# An antibody Fv against a Bacteroidota thioredoxin

Target thioredoxin: MNSFETHIKGDKPVIVDFFAEWCGPCKMMPPILKEVKDKVGEKATVLKMDIDKNPAYARRYGVQSVPTLMIFRNGQVVWRTSGVTPAREIIRQLDQL

Starting Fv: VH: EVQLVESGGGLVQPGGSLRLSCAASGFTFSKFPMNWVRQAPGKGLEWVANIGPGGYNTYYVDSVRGRFTISRDNAKNSLYLQMNSLRAEDTAVYYCARGIYDEDIPDDGVFAYWGQGTLVTVSS VL: DIQMTQSPSTLSASVGDRVTITCRASQSVYNFLAWYQQKPRKAPKLLIYKASTLQSGVPSRFSGSGSGTEFTLTISSLQPDDFATYYCQQAQKIPLTFGGGTKVEIK

The two are predicted to dock like this:
């Protein structure tokens, strides 16, 4: 069982950053997600998913653009957004879970 | 020297099909996502479709989703657009386009290289 | 989708004029904004990307500014080669979208 599937099936929220190496806007997401992680600590896990290396996952979850951010909990997508998303919005969504 | 050469345009009746090709040279084709952009006569530019470097991830403008299929053959350095169920509003010059490559950061979605275009006319 | 509104649609100017073209996005595109020049029956030519970075080989009389939702292309002293149609385009997210174009005509 790979690490991605193990993480998303837990009850702890998992933030997944779907990205591509060729995507300019995607480069803004790592520092934003570091800010999120610094503020929420162990309450959430942050993972990255390269859509070129994982096309089956990109298709399964309907990734139609990059960057796309998803929050998983208990194997389900509980929130998603496309484009660069500020840390305060991501934290707000985590607080509403 | 980066070159993109489109072909396959022509006159077709509504409901018909066409397959466009774009021959690429002067760069490592398999490292770049590729795009189709169209321009109706006398009108502005419209992005149509994108395909990732490996050919697995494809994206479409809503007006063509389900009718057009973007594909690539990296061994032949070729990009394709299969256009089915063509409509009068699909009449346009179709351009093959590649994103800018910045040594620091690759950036798709900013089109530094364009082909000459191939005209598709959908008319009774 | 991010809508790009470009103004004016047509602009009459003389050689030597300072020309300013505006592009507005319906939501933030940060600095992921490009400008293109297109002449009749030719493919577009990239002028500026990342809002203000001049593409190689583009004359320095072209400049871009702005961020977020409002952007400007400026030609400091219009030359005969600059009579063309200009398009902005956001690259922040798919679908990639273009402004409606600005035709710069000789006065």
């Amino acid at each position: 069982m790979n690490s991605f599937e193990t993480h998303i099936k837990g009850d702890k929220p998992v933030i997944v950053d779907f990205f591509a190496e060729w995507c300019g806007p995607c480069k803004m997401m790592p520092p934003i997600l570091k800010e999120v992680k610094d503020k929420v600590g162990e309450k959430a896990t942050v993972l990255k998913m390269d859509i070129d290396k994982n096309p089956a996952y990109a298709r399964r979850y309907g990734v139609q653009s990059v960057p796309t951010l998803m929050i998983f909990r208990n194997g389900q997508v509980v929130w998603r957004t496309s484009g660069v998303t500020p840390a305060r919005e991501i934290i707000r969504q985590l607080d509403q879970l | 020297e980066v070159q993109l050469v489109e072909s396959g345009g022509g006159l077709v009746q509504p409901g018909g099909s066409l397959r466009l090709s774009c021959a690429a040279s002067g760069f490592t084709f398999s490292k770049f996502p590729m795009n189709w952009v169209r321009q109706a006569p006398g009108k502005g530019l419209e992005w149509v479709a994108n395909i990732g470097p490996g050919g697995y991830n494809t994206y479409y403008v809503d007006s063509v989703r389900g009718r057009f299929t973007i594909s690539r053959d990296n061994a032949k350095n070729s990009l394709y657009l299969q256009m089915n169920s063509l409509r009068a509003e699909d009449t346009a010059v179709y351009y093959c386009a590649r994103g800018i490559y910045d040594e620091d950061i690759p950036d798709d979605g900013v089109f530094a290289y364009w082909g000459q275009g191939t005209l598709v006319t959908v008319s009774s | 989708d991010i809508q790009m509104t470009q103004s004016p649609s047509t602009l009459s100017a003389s050689v030597g004029d300072r020309v300013t073209i505006t592009c507005r996005a319906s939501q933030s595109v940060y600095n992921f904004l490009a400008w293109y020049q297109q002449k009749p029956r030719k493919a577009p030519k990239l002028l500026i990307y990342k809002a203000s970075t001049l593409q190689s080989g583009v004359p320095s009389r072209f400049s871009g500014s702005g961020s977020g939702t409002e952007f400007t292309l400026t030609i400091s002293s219009l030359q005969p080669d600059d009579f063309a149609t200009y398009y902005c385009q956001q690259a922040q997210k798919i679908p990639l979208t273009f402004g409606g174009g600005t035709k710069v005509e000789i006065k």

The site centered on the target's W22 loop and the helix carrying G24, P25 and M28. In the starting design, the heavy chain (HC) surrounded W22 and reached I51, D52, P55, Q64 and S65. The light chain (LC) covered the helix, S65 and the stretch from S82 to V84.

Antibody residues are marked HC or LC, unmarked residues belong to the target, and numbering is sequential along each chain. Nothing was measured in a lab: both the structures and the effect of each change were computed.

## The W22 loop and its surroundings

HC P33A was strongly disfavored by the calculation relative to the starting design. The proline, in CDR-H1, had rested against W22, and the alanine variant could not be placed reliably on the target. Proline rings stack well on aromatic side chains, so a lone methyl group may have given the tryptophan too little support in this setting.

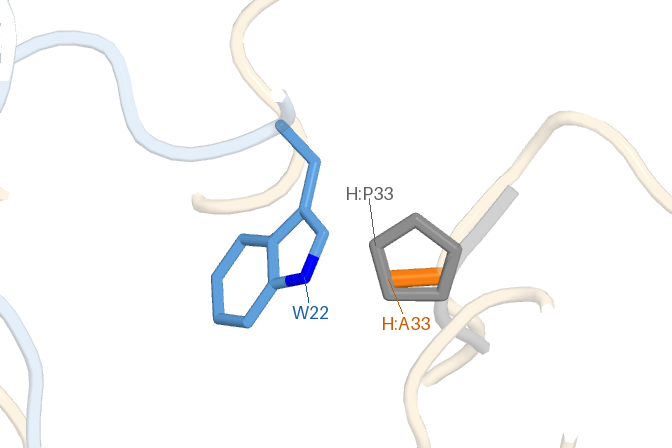
HC P33A beside W22, with the old side chain in gray, the new one in orange and the target in blue. Each close-up shows one of several predicted models, with close polar atoms joined by dashes; the text goes by what most predictions agree on, which may be fewer bonds.

HC Y56T with LC F32V was predicted to bind far worse. HC Y56 in CDR-H2 had lain against P55, and LC F32 in CDR-L1 had covered G24, P25 and M28. No dependable binding mode remained. Two short, branched side chains probably could not replace the broad aromatic surfaces, though their separate costs were unknown.

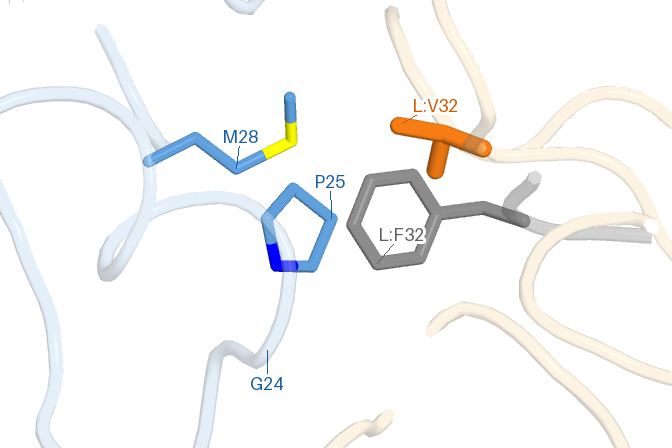
LC F32V with target residues G24, P25 and M28.

HC G54K/D108N ranked higher than the start and became the current lead. HC position 54 in CDR-H2 made no persistent target contact before or after. In CDR-H3, HC N108 stayed against W22, although the aspartate's backbone-to-backbone hydrogen bond with it was absent. A neutral amide might suit the tryptophan's surroundings better than a charge, but the contacts did not explain the gain or assign it to either change.

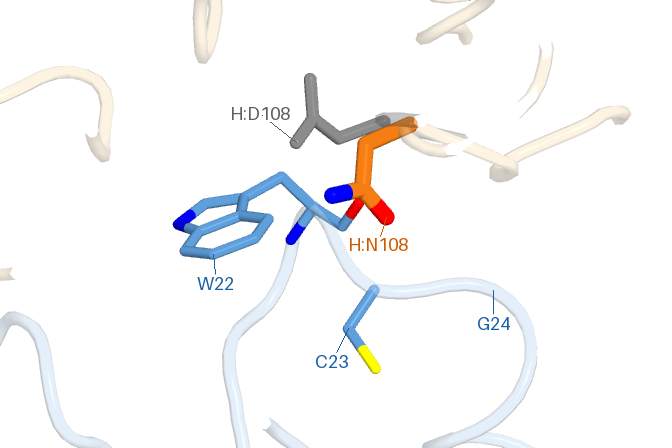
HC D108N near target residues W22, C23 and G24.

Predicted affinity decreased when HC N108Q and LC K93L were added to that lead. The longer HC glutamine still met W22, and the leucine in CDR-L3 still met S82. Extra length at one position or lost charge at the other could have mattered, but the contacts showed no clear cause.

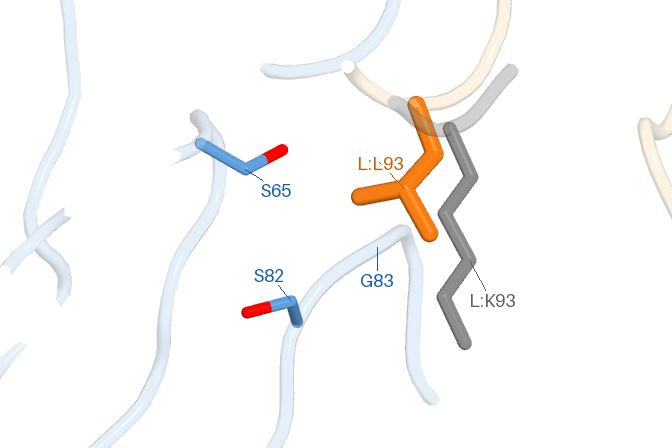
LC K93L with S65, S82 and G83 of the target.

The variant combining HC P33F and LC K93L ranked far lower than the current lead. The original residues had touched W22 and S82, respectively, and the new complex was too uncertain to interpret. Phenylalanine may have crowded the tryptophan, although the leucine could have shared the blame.

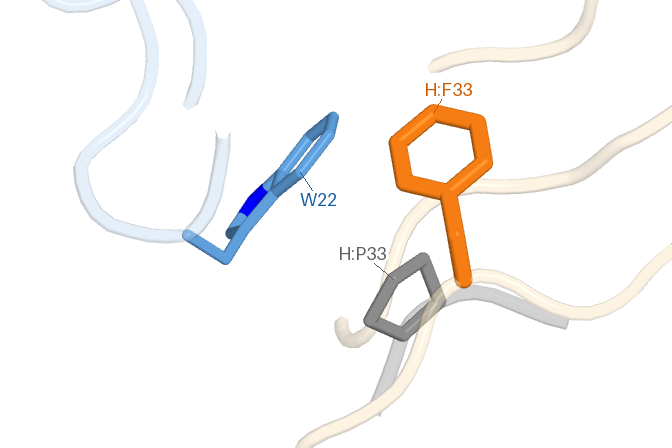
HC P33F next to the target's W22.

## CDR-H2 and the I51 loop

HC N57L/D107L was predicted to be very harmful. HC N57 had nestled against I51 and hydrogen-bonded to its backbone, while HC D107 in CDR-H3 had only grazed G24 and P25. The variant had no trustworthy placement. A leucine side chain cannot form hydrogen bonds, so losing the link to I51 was one plausible cause.

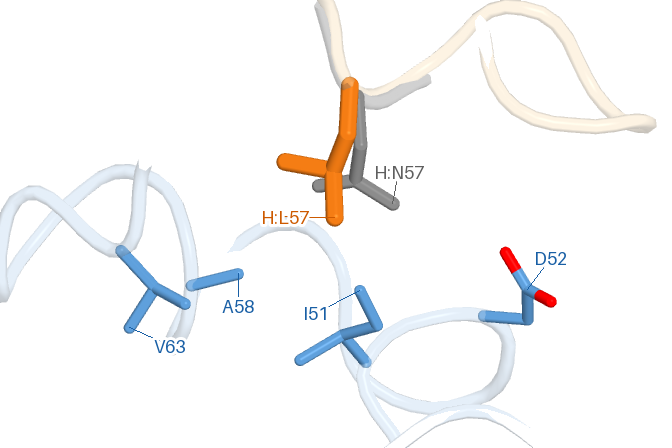
HC N57L among target residues I51, D52, A58 and V63.

The calculation also strongly disfavored HC Y56M/N57D/Y101G with LC F32M. Flexible methionines replaced the rings that had covered P55 and the G24 helix, and HC Y101 in CDR-H3 had made no lasting target contact. No reliable complex emerged. Aspartate at HC position 57 lacks asparagine's hydrogen-bond donor and might have been repelled by D52, but its effect was not isolated.

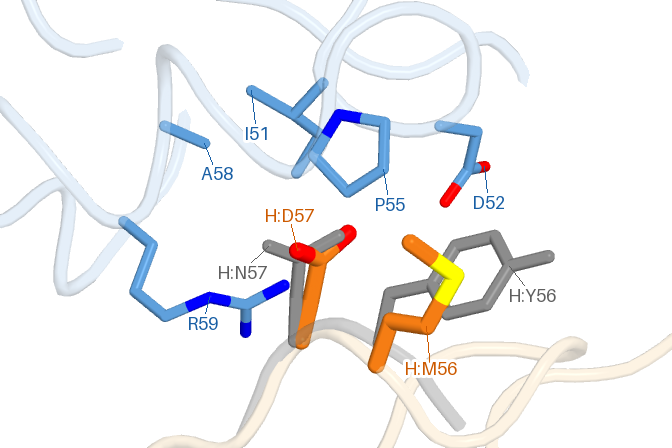
HC N57D and HC Y56M, laid onto the earlier design's pose, with I51, D52, P55, A58 and R59.

Predicted affinity fell sharply with HC G52K/N57Y/Y59M/Y101N. In the current lead, HC G52 brushed W22, HC N57 bonded to the I51 backbone, HC Y59 lay along Q64 and S65, and HC Y101 had no regular target partner. The variant's position on the target was unresolved. Larger side chains at HC positions 52 and 57 may have overfilled the space around CDR-H2.

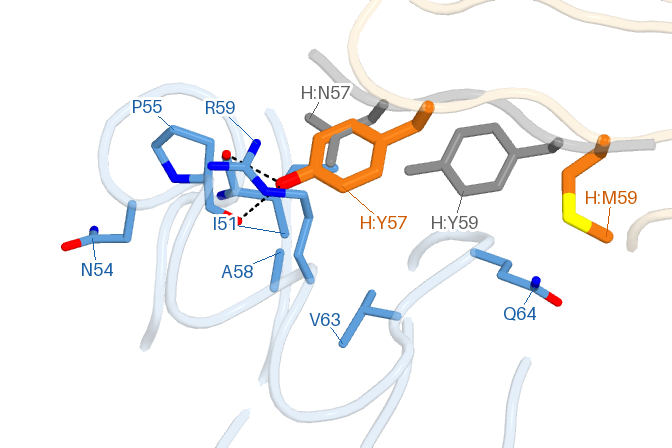
HC N57Y and HC Y59M with target residues including I51, P55, V63 and Q64.

## CDR-L3 and the CDR-H1 contact

LC K93Q, made alone, was predicted to bind much worse. The lysine had leaned on S82 in a target strand, and with glutamine no convincing complex was found. Its long aliphatic stem or its positive charge may have mattered, although no salt bridge was seen. The result suggested that the earlier LC K93L changes might also have carried a cost.

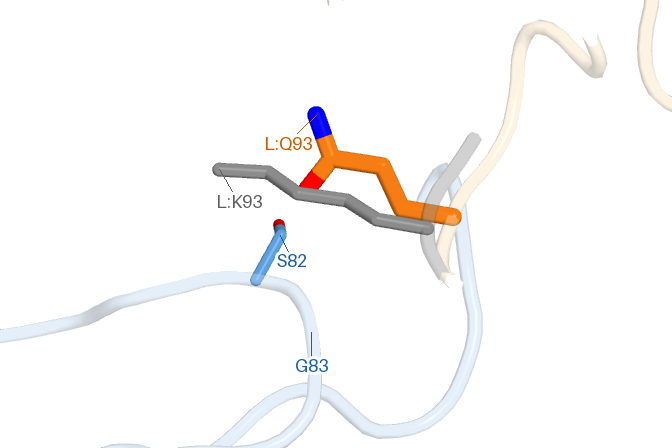
LC K93Q beside target residues S82 and G83.

HC P33A, now on the lead carrying HC G54K/D108N, ranked lower. This time the alanine kept the contact with W22, and HC N108 gained a hydrogen bond to that residue's backbone. The penalty was milder than on the starting design, but the added bond apparently did not make up for the proline's larger surface or rigidity.

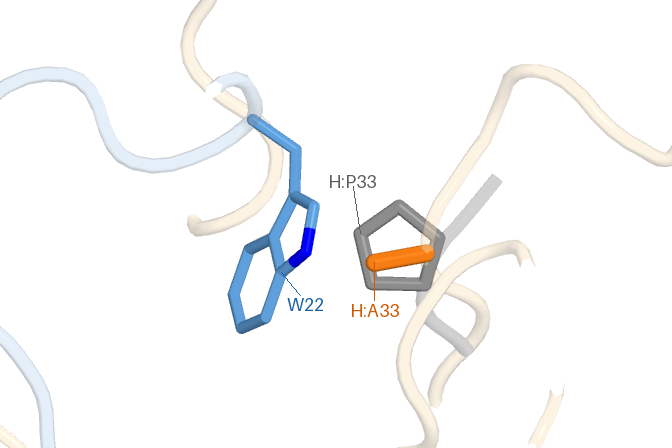
HC P33A and the target's W22.

LC I94S was predicted to be helpful and joined the current lead. The isoleucine in CDR-L3 had pressed against S65, whereas the serine hardly reached it. Less contact was therefore favored here, perhaps because a small hydroxyl group suited the polar Q64 and S65 loop better than a branched hydrocarbon.

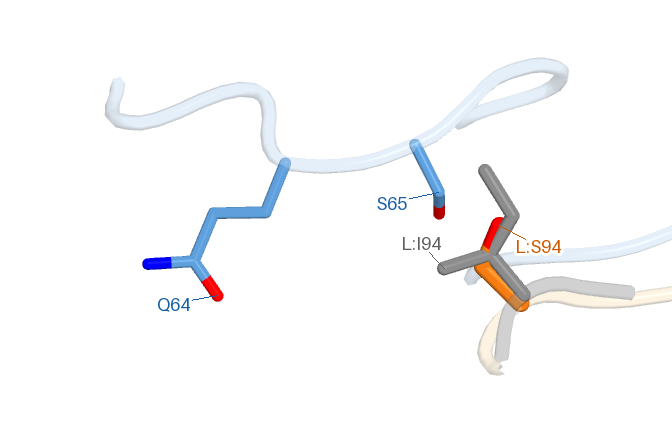
LC I94S facing Q64 and S65 of the target.

Predicted affinity increased with HC P33A/Y101D/E103D plus LC A91S, and all four changes were carried forward. HC A33 still met W22, HC positions 101 and 103 still lacked stable target contacts, and LC position 91 only skimmed P25 with either side chain. Elsewhere, the unchanged HC D107 gained a hydrogen bond to the G24 backbone.

The changes may have let CDR-H3 settle differently against the helix, but none could be credited alone. HC P33A, twice disfavored by itself, was either outweighed or better tolerated in this company.

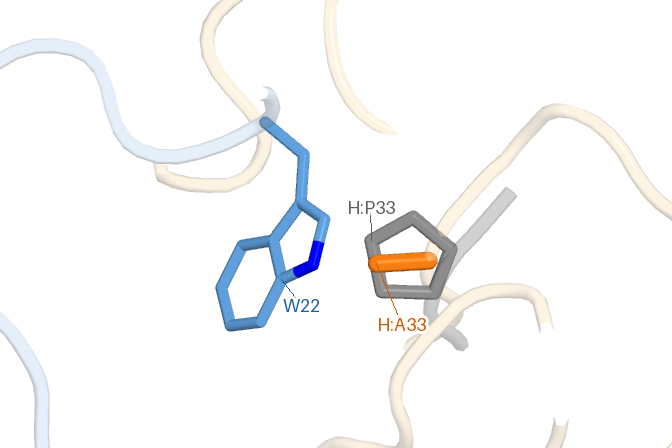
HC P33A shown against target residue W22.

## The I51 loop and the G24 helix

HC K54R/Y56M/N57I/Y59Q ranked far below the new lead. The arginine bonded to the backbone of D52, a residue the lysine had only brushed, and the methionine kept contact with P55. However, HC I57 touched I51 without the asparagine's hydrogen bonds to I51 and D52. HC Q59 retained Q64 and S65 but lost the tyrosine's reach to W22 and I51. These losses probably outweighed the new bond.

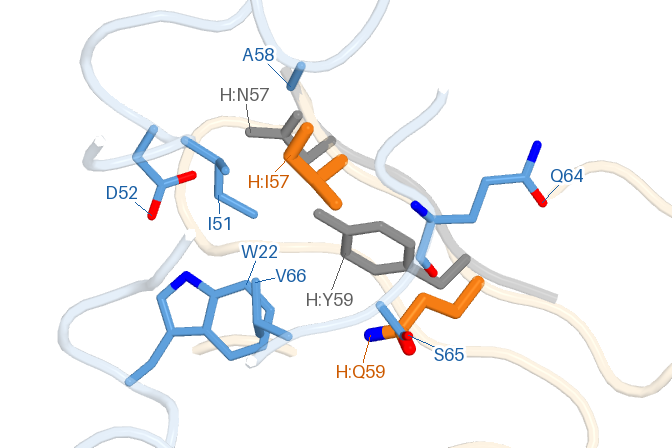
HC Y59Q and HC N57I with target residues including W22, I51, D52, Q64 and S65.

HC D107E with the reversion LC S91A was disfavored. Glutamate stayed against G24 but lost the hydrogen bond to its backbone, while LC position 91 remained at the fringe of P25. HC Y56 picked up contact with D52, and HC Y59 lost W22. The extra methylene may have carried the carboxylate past its bonding position, although the LC change could also have contributed.

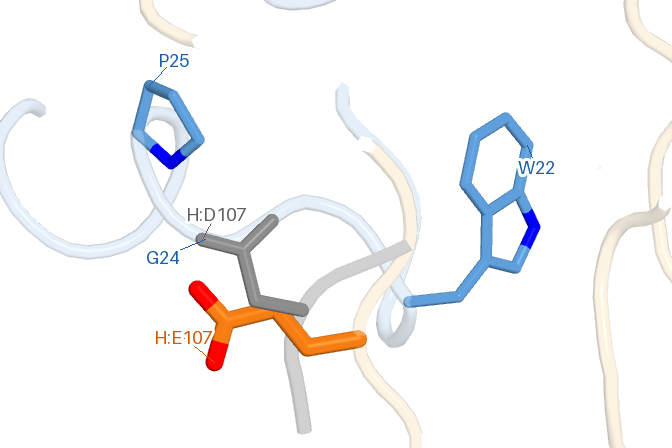
HC D107E near W22, G24 and P25 of the target.

HC A33P/N57H/N108D/G109Q was predicted to bind far worse. Histidine preserved the bond to the I51 backbone and added contact with P55, but lost the bond to D52. The restored proline and aspartate both touched W22, though the backbone bond that HC N108 made in the current lead was gone. HC position 109 had no consistent contact either way. HC Y59 also lost W22 and HC D107 lost G24, suggesting a disturbance that spread beyond the changed residues.

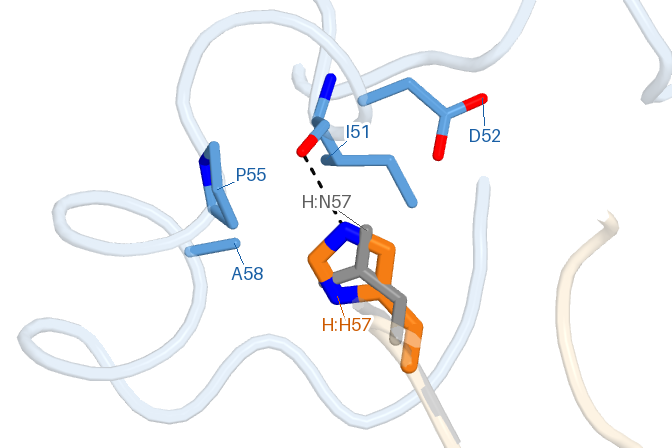
HC N57H with target residues I51, D52, P55 and A58.

LC F32W lowered predicted affinity. Tryptophan covered G24, P25 and M28 just as phenylalanine had, so the contacts offered no explanation. The larger ring may have fitted this helix surface less comfortably.

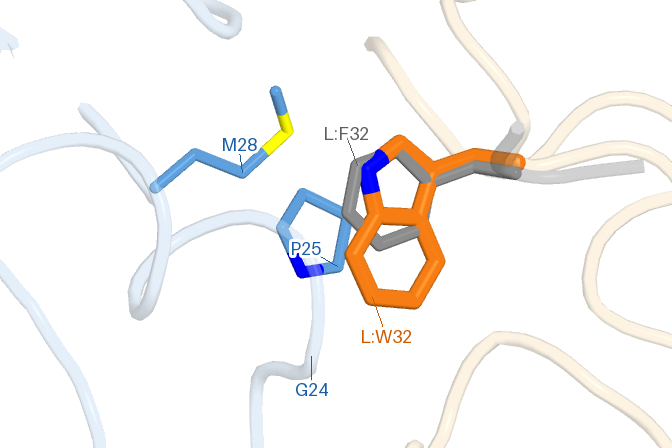
LC F32W against the target's G24, P25 and M28.

## The whole interface

The best design carried HC P33A/G54K/Y101D/E103D/D108N and LC A91S/I94S. It ranked far higher than the start, and its interface was predicted with confidence.

Final Fv: VH: EVQLVESGGGLVQPGGSLRLSCAASGFTFSKFAMNWVRQAPGKGLEWVANIGPKGYNTYYVDSVRGRFTISRDNAKNSLYLQMNSLRAEDTAVYYCARGIDDDDIPDNGVFAYWGQGTLVTVSS VL: DIQMTQSPSTLSASVGDRVTITCRASQSVYNFLAWYQQKPRKAPKLLIYKASTLQSGVPSRFSGSGSGTEFTLTISSLQPDDFATYYCQQSQKSPLTFGGGTKVEIK

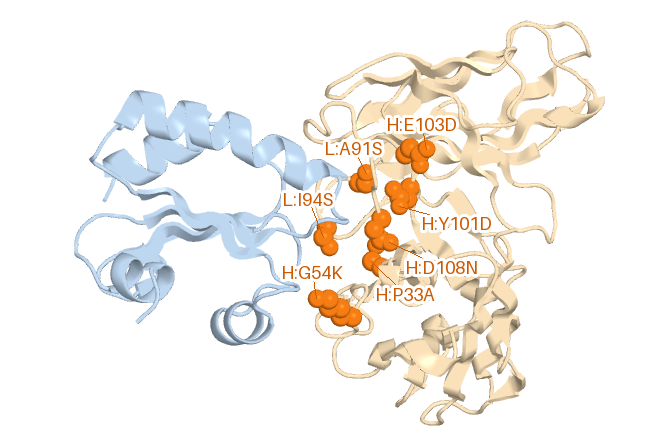
The final complex, with the target in pale blue, the Fv in pale orange and side chains that differ from the start as orange spheres.

The predictions favored enclosing W22 with HC A33, P53, Y59 and N108. At HC position 33, proline was preferred in direct comparisons, and alanine was accepted only alongside other changes. Short polar side chains supplied hydrogen bonds: HC N57 to D52 and the I51 backbone, and HC D107 to the G24 backbone. LC Q92 added one to the V84 backbone.

Aromatic rings covered the surrounding surface, with HC Y56 on P55, HC Y59 spanning W22, I51, Q64 and S65, LC Y30 on M28 and V84, and LC F32 on the helix. In CDR-L3, the calculation preferred lysine at LC position 93 and a small polar residue at LC position 94.

The clearest changes to avoid were LC K93Q and LC F32W, each disfavored alone. Every variant replacing HC Y56, N57, Y59 or D107 also ranked lower, though always with other changes present, so the predictions favored keeping those rings and short hydrogen-bonding side chains.